# Mutational trials of a nanobody against thiopurine S-methyltransferase

The target is thiopurine S-methyltransferase from Myxococcota.

Target sequence: MQPDFWKSRWAEGKIGFHEGRPNESLVAHFEVLREARRVFVPLCGKSEDLAYLASQGLEVVGVELVEDAVKAFFAEHGLDAQVTKKGVLTAYRAAGITIFAGDFFAVTPTDVGEVDAFYDRAALIALPPVLREKYVAHVKALAKRGLLITLEYPQEQLDGPPFAVMKDEVQKHYPGAKELGQNKATGPRLEPLGAVERVYAVG

Starting nanobody, numbered sequentially: QVQLVESGGGLVQAGGSLRLSCAASGSPISKYVAGWYRQAPGKQRELVAAILLDGELKYADSVKGRFTLSRDNAKNTVYLQMNSLKPEDTAVYYCNVFRSDEYWGQGTQVTVSS

Co-folded model of the target and the binder:
């Protein structure tokens, strides 16, 4: 593991350059994850949030369906990932970050190991309503608590994805979820809608 | 497919007015959230004004009271009436519509001289 690699890049302002910036709500509410040693990130893409989490000293385990996005993440950070086939999944590992390329529902507790928390951003809100209960059940099988970031906007104004996941739906999925904060969502399709990014501690 | 054609840009003295038009073809513009964005050199694109599917109007704080967005469904066109123009309003103005897909016009230059 190379935690100094990510700490150095964060200190020099180099995290966020490749895909934009780490999510501001993650940075602001990192305290929810501070005591974790190992964090699970479903449907992670090539998000700069992975690099941020690693820069804070956490082992990071991600899952991403699109293998080219996984390869791009490591290449853009100048890392040669160790590649291991695990059945229908392919594991890419470097510098304390492991990303499984493949179907999220094929990932098992054995694959991710003992994770202390999950970080859900752009995952739950990427799913049509019919898939969300199955998704949440699978996340809960892998990690018992986490940091969740959702979007709120009038769903009739934008078909999605990303979808709106309102407070009452969050409470249905994660009874007892605690709201930590909110920010205005940005971007040409969200800003005119008055869209809100909302942050929760769950579990 | 939706095509958007902007018109009405140009050079105007501070304090003057311009009316931008965005004519849509290929689908009724009323099916979309429609709006105007602008980008000055060296700056990020910013929302100017939008009309939502239910007709609600949104304006950037910097243009409230000076700019008025309207939609004419019969002409399939969205208008931006810009009054009391300031040099800070100088930018390329883009028409945008979205719902599932997103479409942009090519932009029209507005230059406000002092």
């Amino acid at each position: 593991m190379q935690p100094d690699f990510w700490k150095s890049r964060w200190a020099e302002g180099k995290i966020g350059f490749h895909e934009g910036r780490p999510n501001e709500s993650l940075v602001a509410h990192f305290e929810v994850l501070r005591e974790a040693r190992r964090v699970f990130v479903p449907l992670c893409g090539k998000s700069e949030d992975l690099a941020y989490l690693a820069s804070q000293g956490l082992e990071v385990v991600g899952v991403e369906l699109v293998e080219d996005a996984v390869k791009a993440f490591f290449a853009e950070h100048g890392l040669d990932a160790q590649v291991t086939k695990k059945g229908v999944l392919t594991a890419y590992r470097a510098a304390g970050i492991t990303i499984f390329a493949g179907d999220f529902f094929a990932v098992t507790p054995t694959d991710v190991g003992e994770v202390d928390a999950f970080y859900d951003r752009a995952a739950l809100i990427a799913l049509p309503p019919v898939l969300r209960e199955k998704y949440v059940a699978h996340v809960k099988a892998l990690a018992k608590r986490g940091l969740l970031i959702t979007l709120e906007y009038p769903q009739e104004q934008l078909d999605g994805p990303p979808f709106a996941v309102m407070k009452d739906e969050v409470q249905k999925h994660y009874p007892g979820a605690k709201e930590l904060g909110q920010n205005k969502a940005t971007g040409p399709r969200l800003e005119p809608l008055g869209a809100v990014e909302r942050v929760y501690a769950v579990g | 497919q939706v095509q958007l054609v902007e018109s009405g840009g140009g050079l105007v003295q501070a304090g003057g007015s311009l009316r931008l038009s965005c004519a849509a073809s290929g689908s009724p513009i009323s099916k979309y959230v429609a709006g105007w964005y602008r980008q000055a050199p060296g700056k990020q694109r910013e929302l100017v004004a939008a009309i939502l599917l239910d007709g609600e109007l949104k304006y950037a704080d910097s243009v409230k009271g000076r700019f008025t967005l309207s939609r004419d469904n019969a002409k399939n066109t969205v208008y931006l009436q810009m009054n009391s123009l300031k040099p800070e309003d100088t930018a390329v103005y883009y028409c945008n519509v979205f719902r599932s897909d997103e479409y942009w016009g090519q932009g029209t230059q507005v230059t406000v001289s002092s």

All structures and outcomes here are computed predictions, with no laboratory measurement behind them.

## 1. V33G

The starting nanobody is the first template, the best design so far. Its CDR1 residue Val33 only grazes target Gln157 and Leu193. Glycine here is predicted to be harmful.

Gly33 has no stable contact. Binder Leu52 gains target Leu193 and binder Asp54 hydrogen-bonds to target Gln157, but binder Phe98 loses target Leu158 and Leu193. Valine may help seat that aromatic ring.

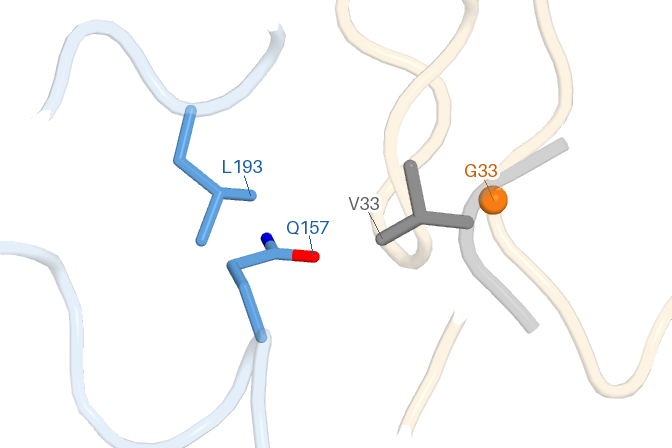
V33G beside target Gln157 and Leu193, with the old side chain gray, the new one orange and target residues blue. Throughout, dashed lines are the polar contacts of just the one model drawn; the text follows the consensus of the predictions, so the two can differ.

## 2. L52F+L53M

In CDR2, Leu52 lightly touches target Gln157, Pro192 and Leu193, while Leu53 packs against Gln157 and hydrogen-bonds to it through its own backbone. The pair is predicted to be very harmful.

No reliable complex emerges. A rigid ring at 52 may crowd the target, but the two effects cannot be separated here.

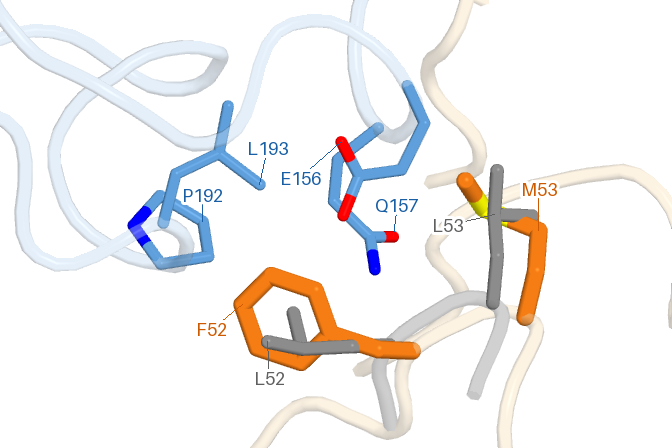
L52F+L53M overlaid on the template's pose, with target Glu156, Gln157, Pro192 and Leu193.

## 3. F98Y+S100D

In CDR3, Phe98 lies against target Leu158, Arg189, Pro192 and Leu193, and Ser100 touches and hydrogen-bonds to target Asp159. Together, the mutations are predicted to be severely harmful.

The nanobody's placement becomes uncertain. Tyrosine may bury a hydroxyl in a largely nonpolar patch, aspartate may repel target Asp159, or both.

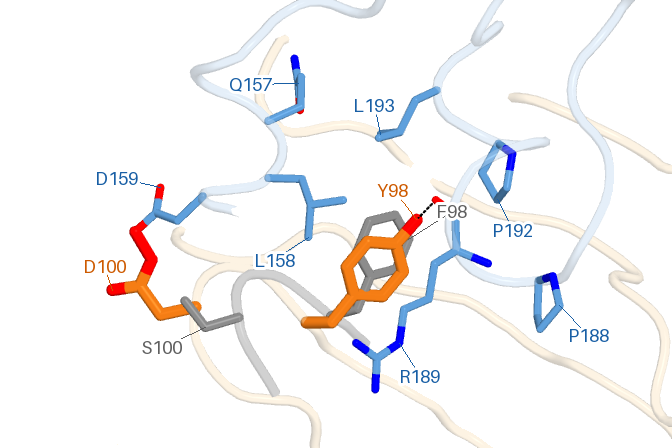
F98Y+S100D with target Gln157, Leu158, Asp159, Pro188, Arg189, Pro192 and Leu193.

## 4. I29L+S100T

Ile29 in CDR1 has no consistent target contact, whereas Ser100 in CDR3 engages target Asp159. This combination is predicted to be helpful and becomes the template.

Leu29 remains out of contact, and Thr100 keeps serine's hydrogen bond and packing, so the contacts do not explain the gain. Either mutation might subtly shape its loop.

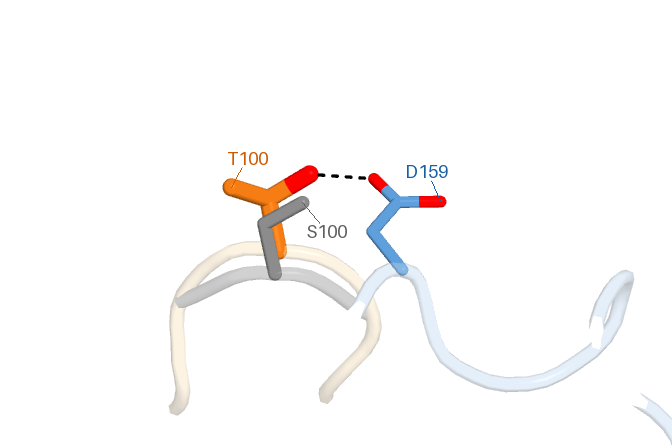
S100T with target Asp159.

## 5. E102Q

Glu102 in CDR3 rests against target Arg189. Its neutral counterpart, glutamine, is predicted to be very harmful.

The complex is too uncertain to assign contacts. Because glutamine is nearly the same size, the likely cause is the loss of negative charge beside the arginine.

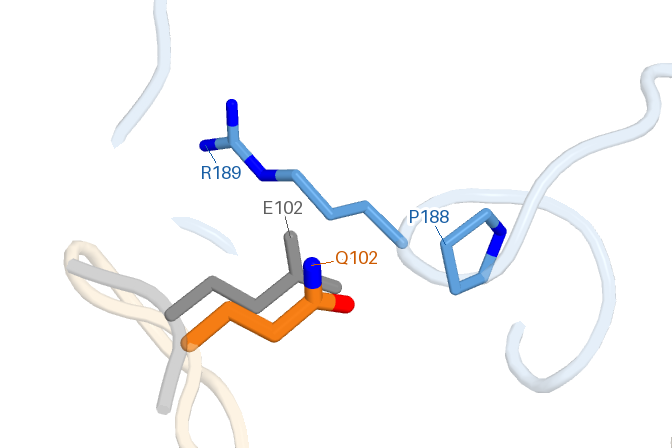
E102Q with target Pro188 and Arg189.

## 6. L52M+F98W

Binder Leu52 now packs against target Gln157, and binder Phe98 against target Leu158, Arg189, Pro192 and Leu193. Changing both is predicted to be strongly harmful.

No dependable binding arrangement results. Tryptophan may be too large for phenylalanine's site, although methionine could also contribute.

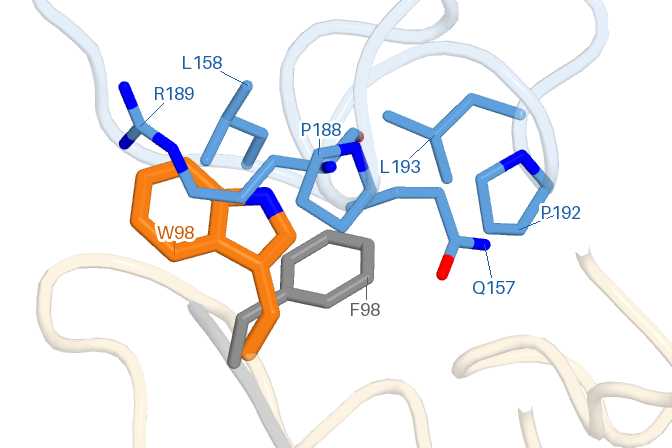
F98W overlaid on the template's pose, with target Gln157, Leu158, Pro188, Arg189, Pro192 and Leu193.

## 7. A50F+L53I

In CDR2, Ala50 just reaches target Pro192, and Leu53 holds target Gln157 through packing and a backbone hydrogen bond. The pair is predicted to be harmless but brings no gain, so the template stays.

Phe50 and framework Tyr37 now pack against target Pro192, while Ile53 preserves leucine's interactions, plausibly because it is also branched and nonpolar. Extra contact need not improve a design.

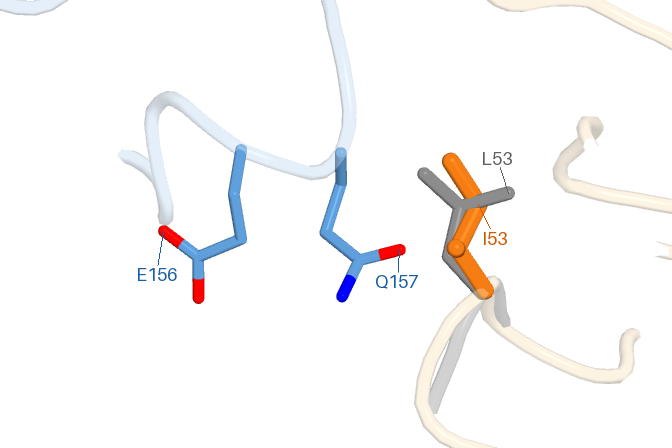
L53I with target Glu156 and Gln157.

## 8. L53N

Binder Leu53, which lies against target Gln157, becomes a polar residue of similar size. The mutation is predicted to be very harmful.

The nanobody has no well-defined position. Asparagine could still supply the backbone hydrogen bond, which suggests that the nonpolar side chain is what matters.

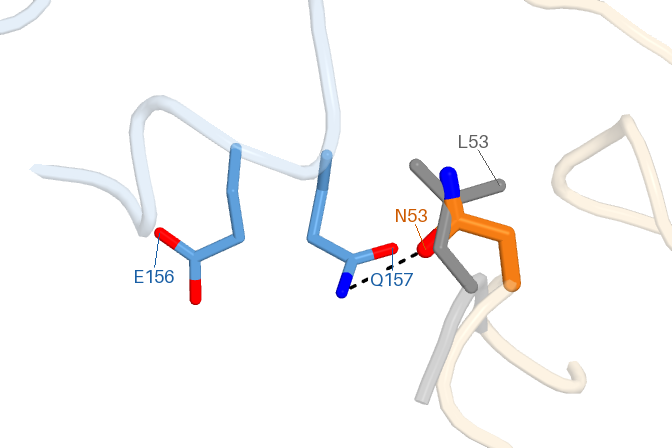
L53N with target Glu156 and Gln157.

## 9. N96Y

Asn96, at the base of CDR3, makes no lasting target contact. Tyrosine is predicted to be helpful and is carried forward.

Tyr96 packs against target Pro188 and hydrogen-bonds to the backbone of Pro188 and Arg189. Binder Thr100 gains a backbone hydrogen bond to target Arg189 but loses its packing on Asp159. The longer side chain probably spans a gap that asparagine cannot.

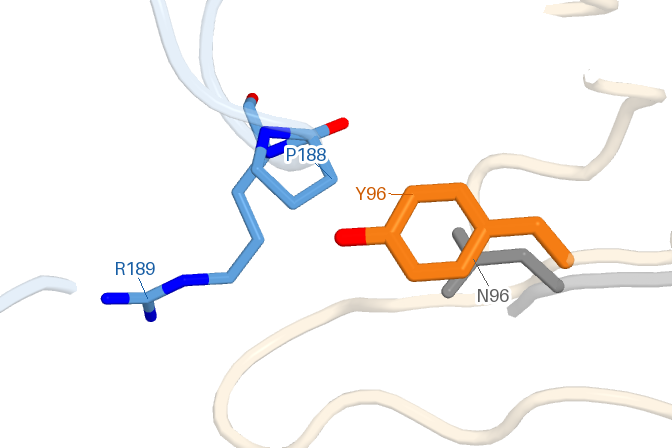
N96Y with target Pro188 and Arg189.

## 10. L52Y

Leu52 in CDR2 sits against target Gln157. Replacing it with tyrosine is predicted to be severely harmful.

No trustworthy contacts can be read. A broad, rigid ring may not fit between target Gln157 and the Pro192–Leu193 segment.

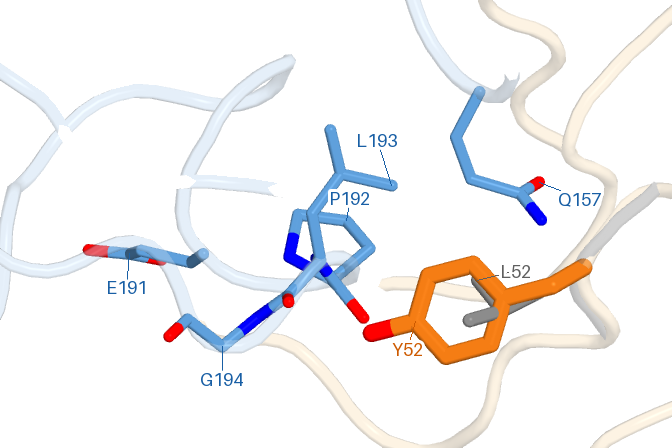
L52Y overlaid on the template's pose, with target Gln157, Glu191, Pro192, Leu193 and Gly194.

## 11. D101G

Asp101 in CDR3 has no persistent contact with the target. Glycine is predicted to be helpful, and it joins the template.

Gly101 makes no stable contact either, but neighboring Glu102 gains a salt bridge to target Arg189. Binder Tyr96 trades its hydrogen bonds for packing on Arg189, and binder Val33 settles against target Gln157. Binder Arg99 loses packing on target Asp159. Added flexibility, or the removal of a competing negative charge, may let CDR3 present Glu102 better.

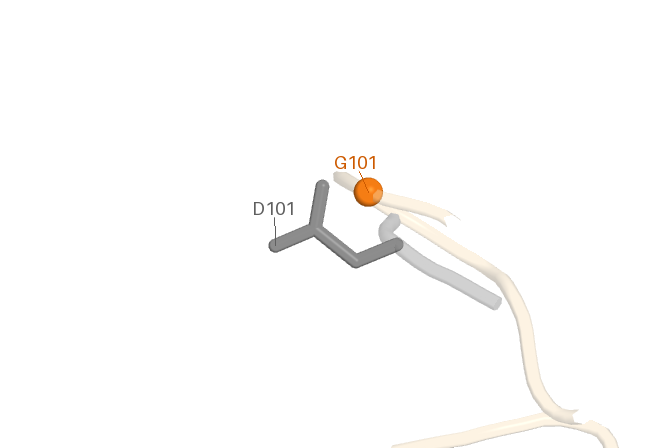
D101G, with no target residue near enough to draw.

## 12. K58L

Lys58 in CDR2 only brushes target Pro192. Leucine at this position is predicted to be very harmful.

The complex can no longer be modelled with confidence. So slight a contact does not explain so large an effect.

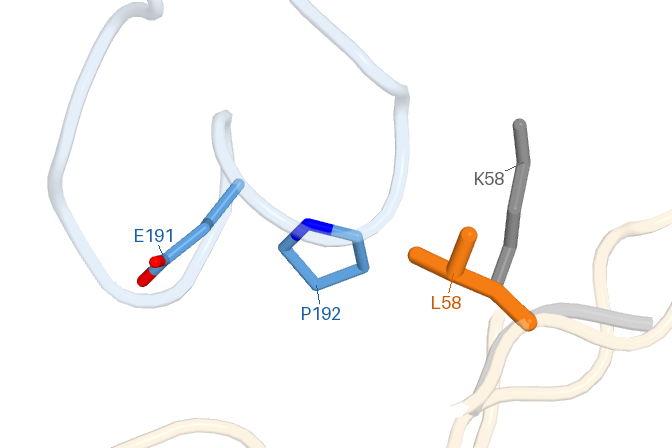
K58L with target Glu191 and Pro192.

## 13. Y96F+R99A

Binder Tyr96 packs against target Pro188 and Arg189. Binder Arg99 hydrogen-bonds to the backbone of target Glu156 and holds Asp159 by a salt bridge and a backbone-to-backbone hydrogen bond. The double mutation is predicted to be harmful.

Phe96 shifts to target Pro192, and Ala99 makes only a backbone hydrogen bond to target Arg189. Among other rearrangements, binder Phe98 leaves target Leu158 and Leu193 and picks up Pro188. Losing arginine's polar anchoring is a plausible cause, although the missing tyrosine hydroxyl may share responsibility.

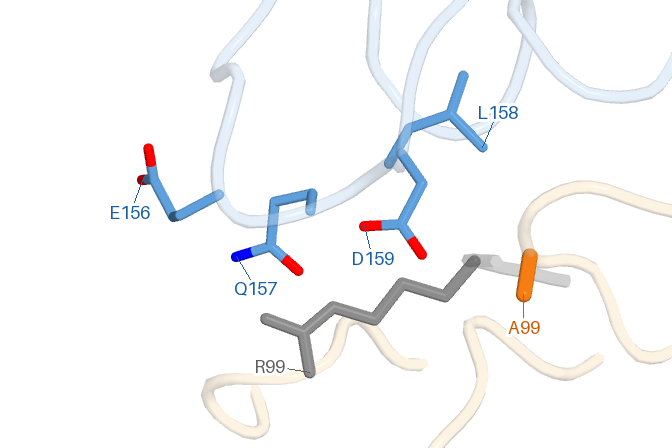
R99A with target Glu156, Gln157, Leu158 and Asp159.

## 14. E102S

Binder Glu102 now both packs against target Arg189 and forms a salt bridge with it. Shortening it to serine is predicted to be harmful.

Ser102 scarcely reaches the arginine. As with glutamine, lost charge is the likely reason. The penalty is smaller here, but the templates differ.

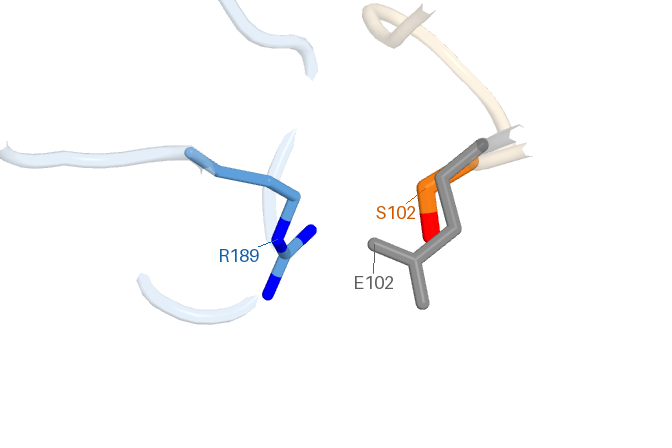
E102S with target Arg189.

## 15. L52R

Binder Leu52, in contact with target Gln157, becomes arginine. The change is predicted to be harmless, without enough benefit to replace the template.

Arg52 instead packs against target Leu193 and hydrogen-bonds to the backbone of Pro192 and Leu193. Binder Val33 and Lys58 gain packing on target Leu193 and Pro192, respectively. A flexible chain can apparently find room that a ring cannot.

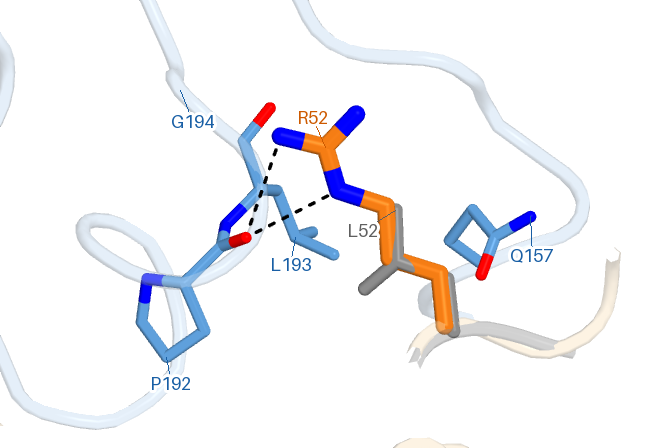
L52R with target Gln157, Pro192, Leu193 and Gly194.

## 16. L52R+D54G

In CDR2, Leu52 packs against target Gln157, which Asp54 only skims. This pair is predicted to be harmless but no better, and is not kept.

Arg52 repeats its contacts from trial 15, Gly54 has no stable contact, and binder Tyr37 adds packing on target Pro192. The Asp54 side chain seems dispensable, at least alongside Arg52.

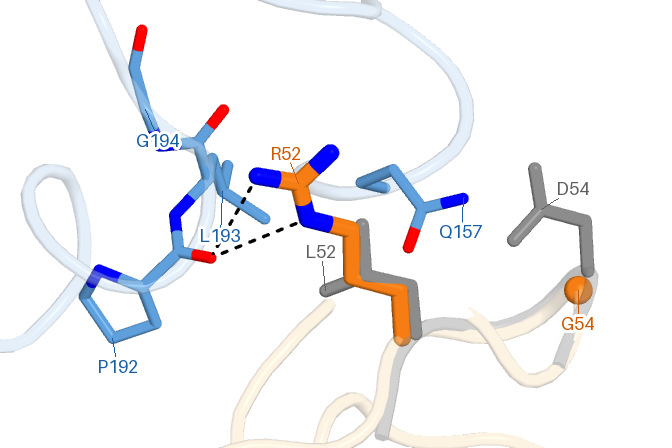
L52R+D54G with target Gln157, Pro192, Leu193 and Gly194.

## 17. L52F

Binder Leu52, packed against target Gln157, becomes phenylalanine with no accompanying mutation. This is predicted to be very harmful.

No reliable placement is found. The match with tyrosine points to the ring rather than the hydroxyl, and suggests that L52F could suffice to explain trial 2.

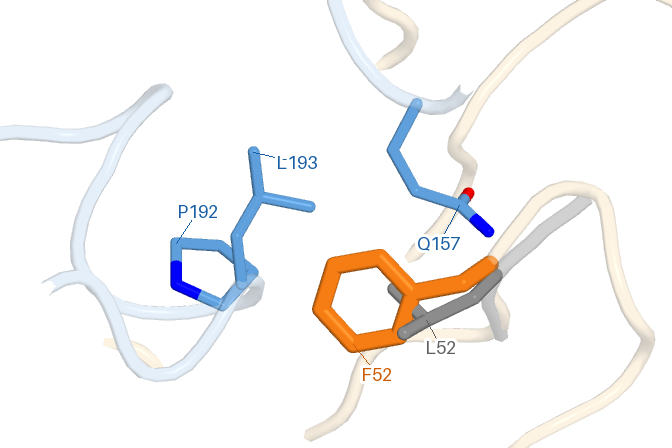
L52F overlaid on the template's pose, with target Gln157, Pro192 and Leu193.

## Final design and target preferences

The best design is the template from trial 11, carrying I29L+N96Y+S100T+D101G. It is predicted to be far better than the start, with moderate confidence in its modelled interface.

Final sequence: QVQLVESGGGLVQAGGSLRLSCAASGSPLSKYVAGWYRQAPGKQRELVAAILLDGELKYADSVKGRFTLSRDNAKNTVYLQMNSLKPEDTAVYYCYVFRTGEYWGQGTQVTVSS

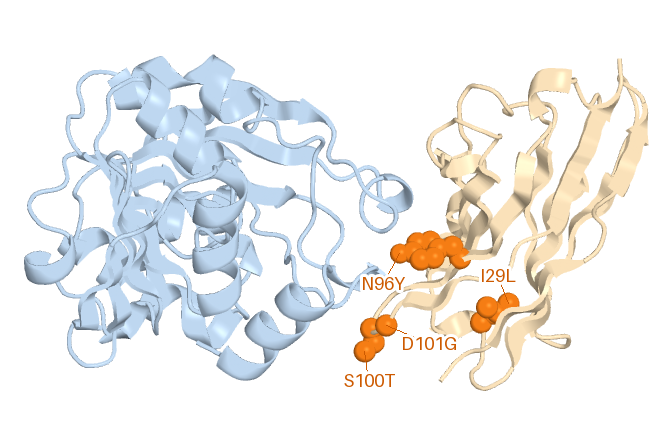
The final complex, with the target pale blue, the binder pale orange and side chains that differ from the start as orange spheres.

The predictions favor aromatic and nonpolar cover over the target's Pro188–Leu193 stretch. Binder Tyr37, Tyr96 and Trp104 surround target Pro188, binder Leu47 meets target Glu191 and Pro192, and binder Phe98 bridges this stretch to target Leu158. Beside that patch, they favor complementary polar groups: binder Arg99 and Thr100 for target Asp159, and binder Glu102 for target Arg189, with glycine preferred over aspartate at binder position 101. Target Gln157 is well served by branched nonpolar residues at binder positions 33, 52 and 53, although 52 also tolerates arginine.

In the binder, the predictions disfavor aromatic rings at 52, asparagine at 53, glycine at 33, leucine at 58 and loss of the charge at 102. Larger rings at 98, alanine at 99 and aspartate at 100 also look unfavorable, though each appears only alongside another mutation.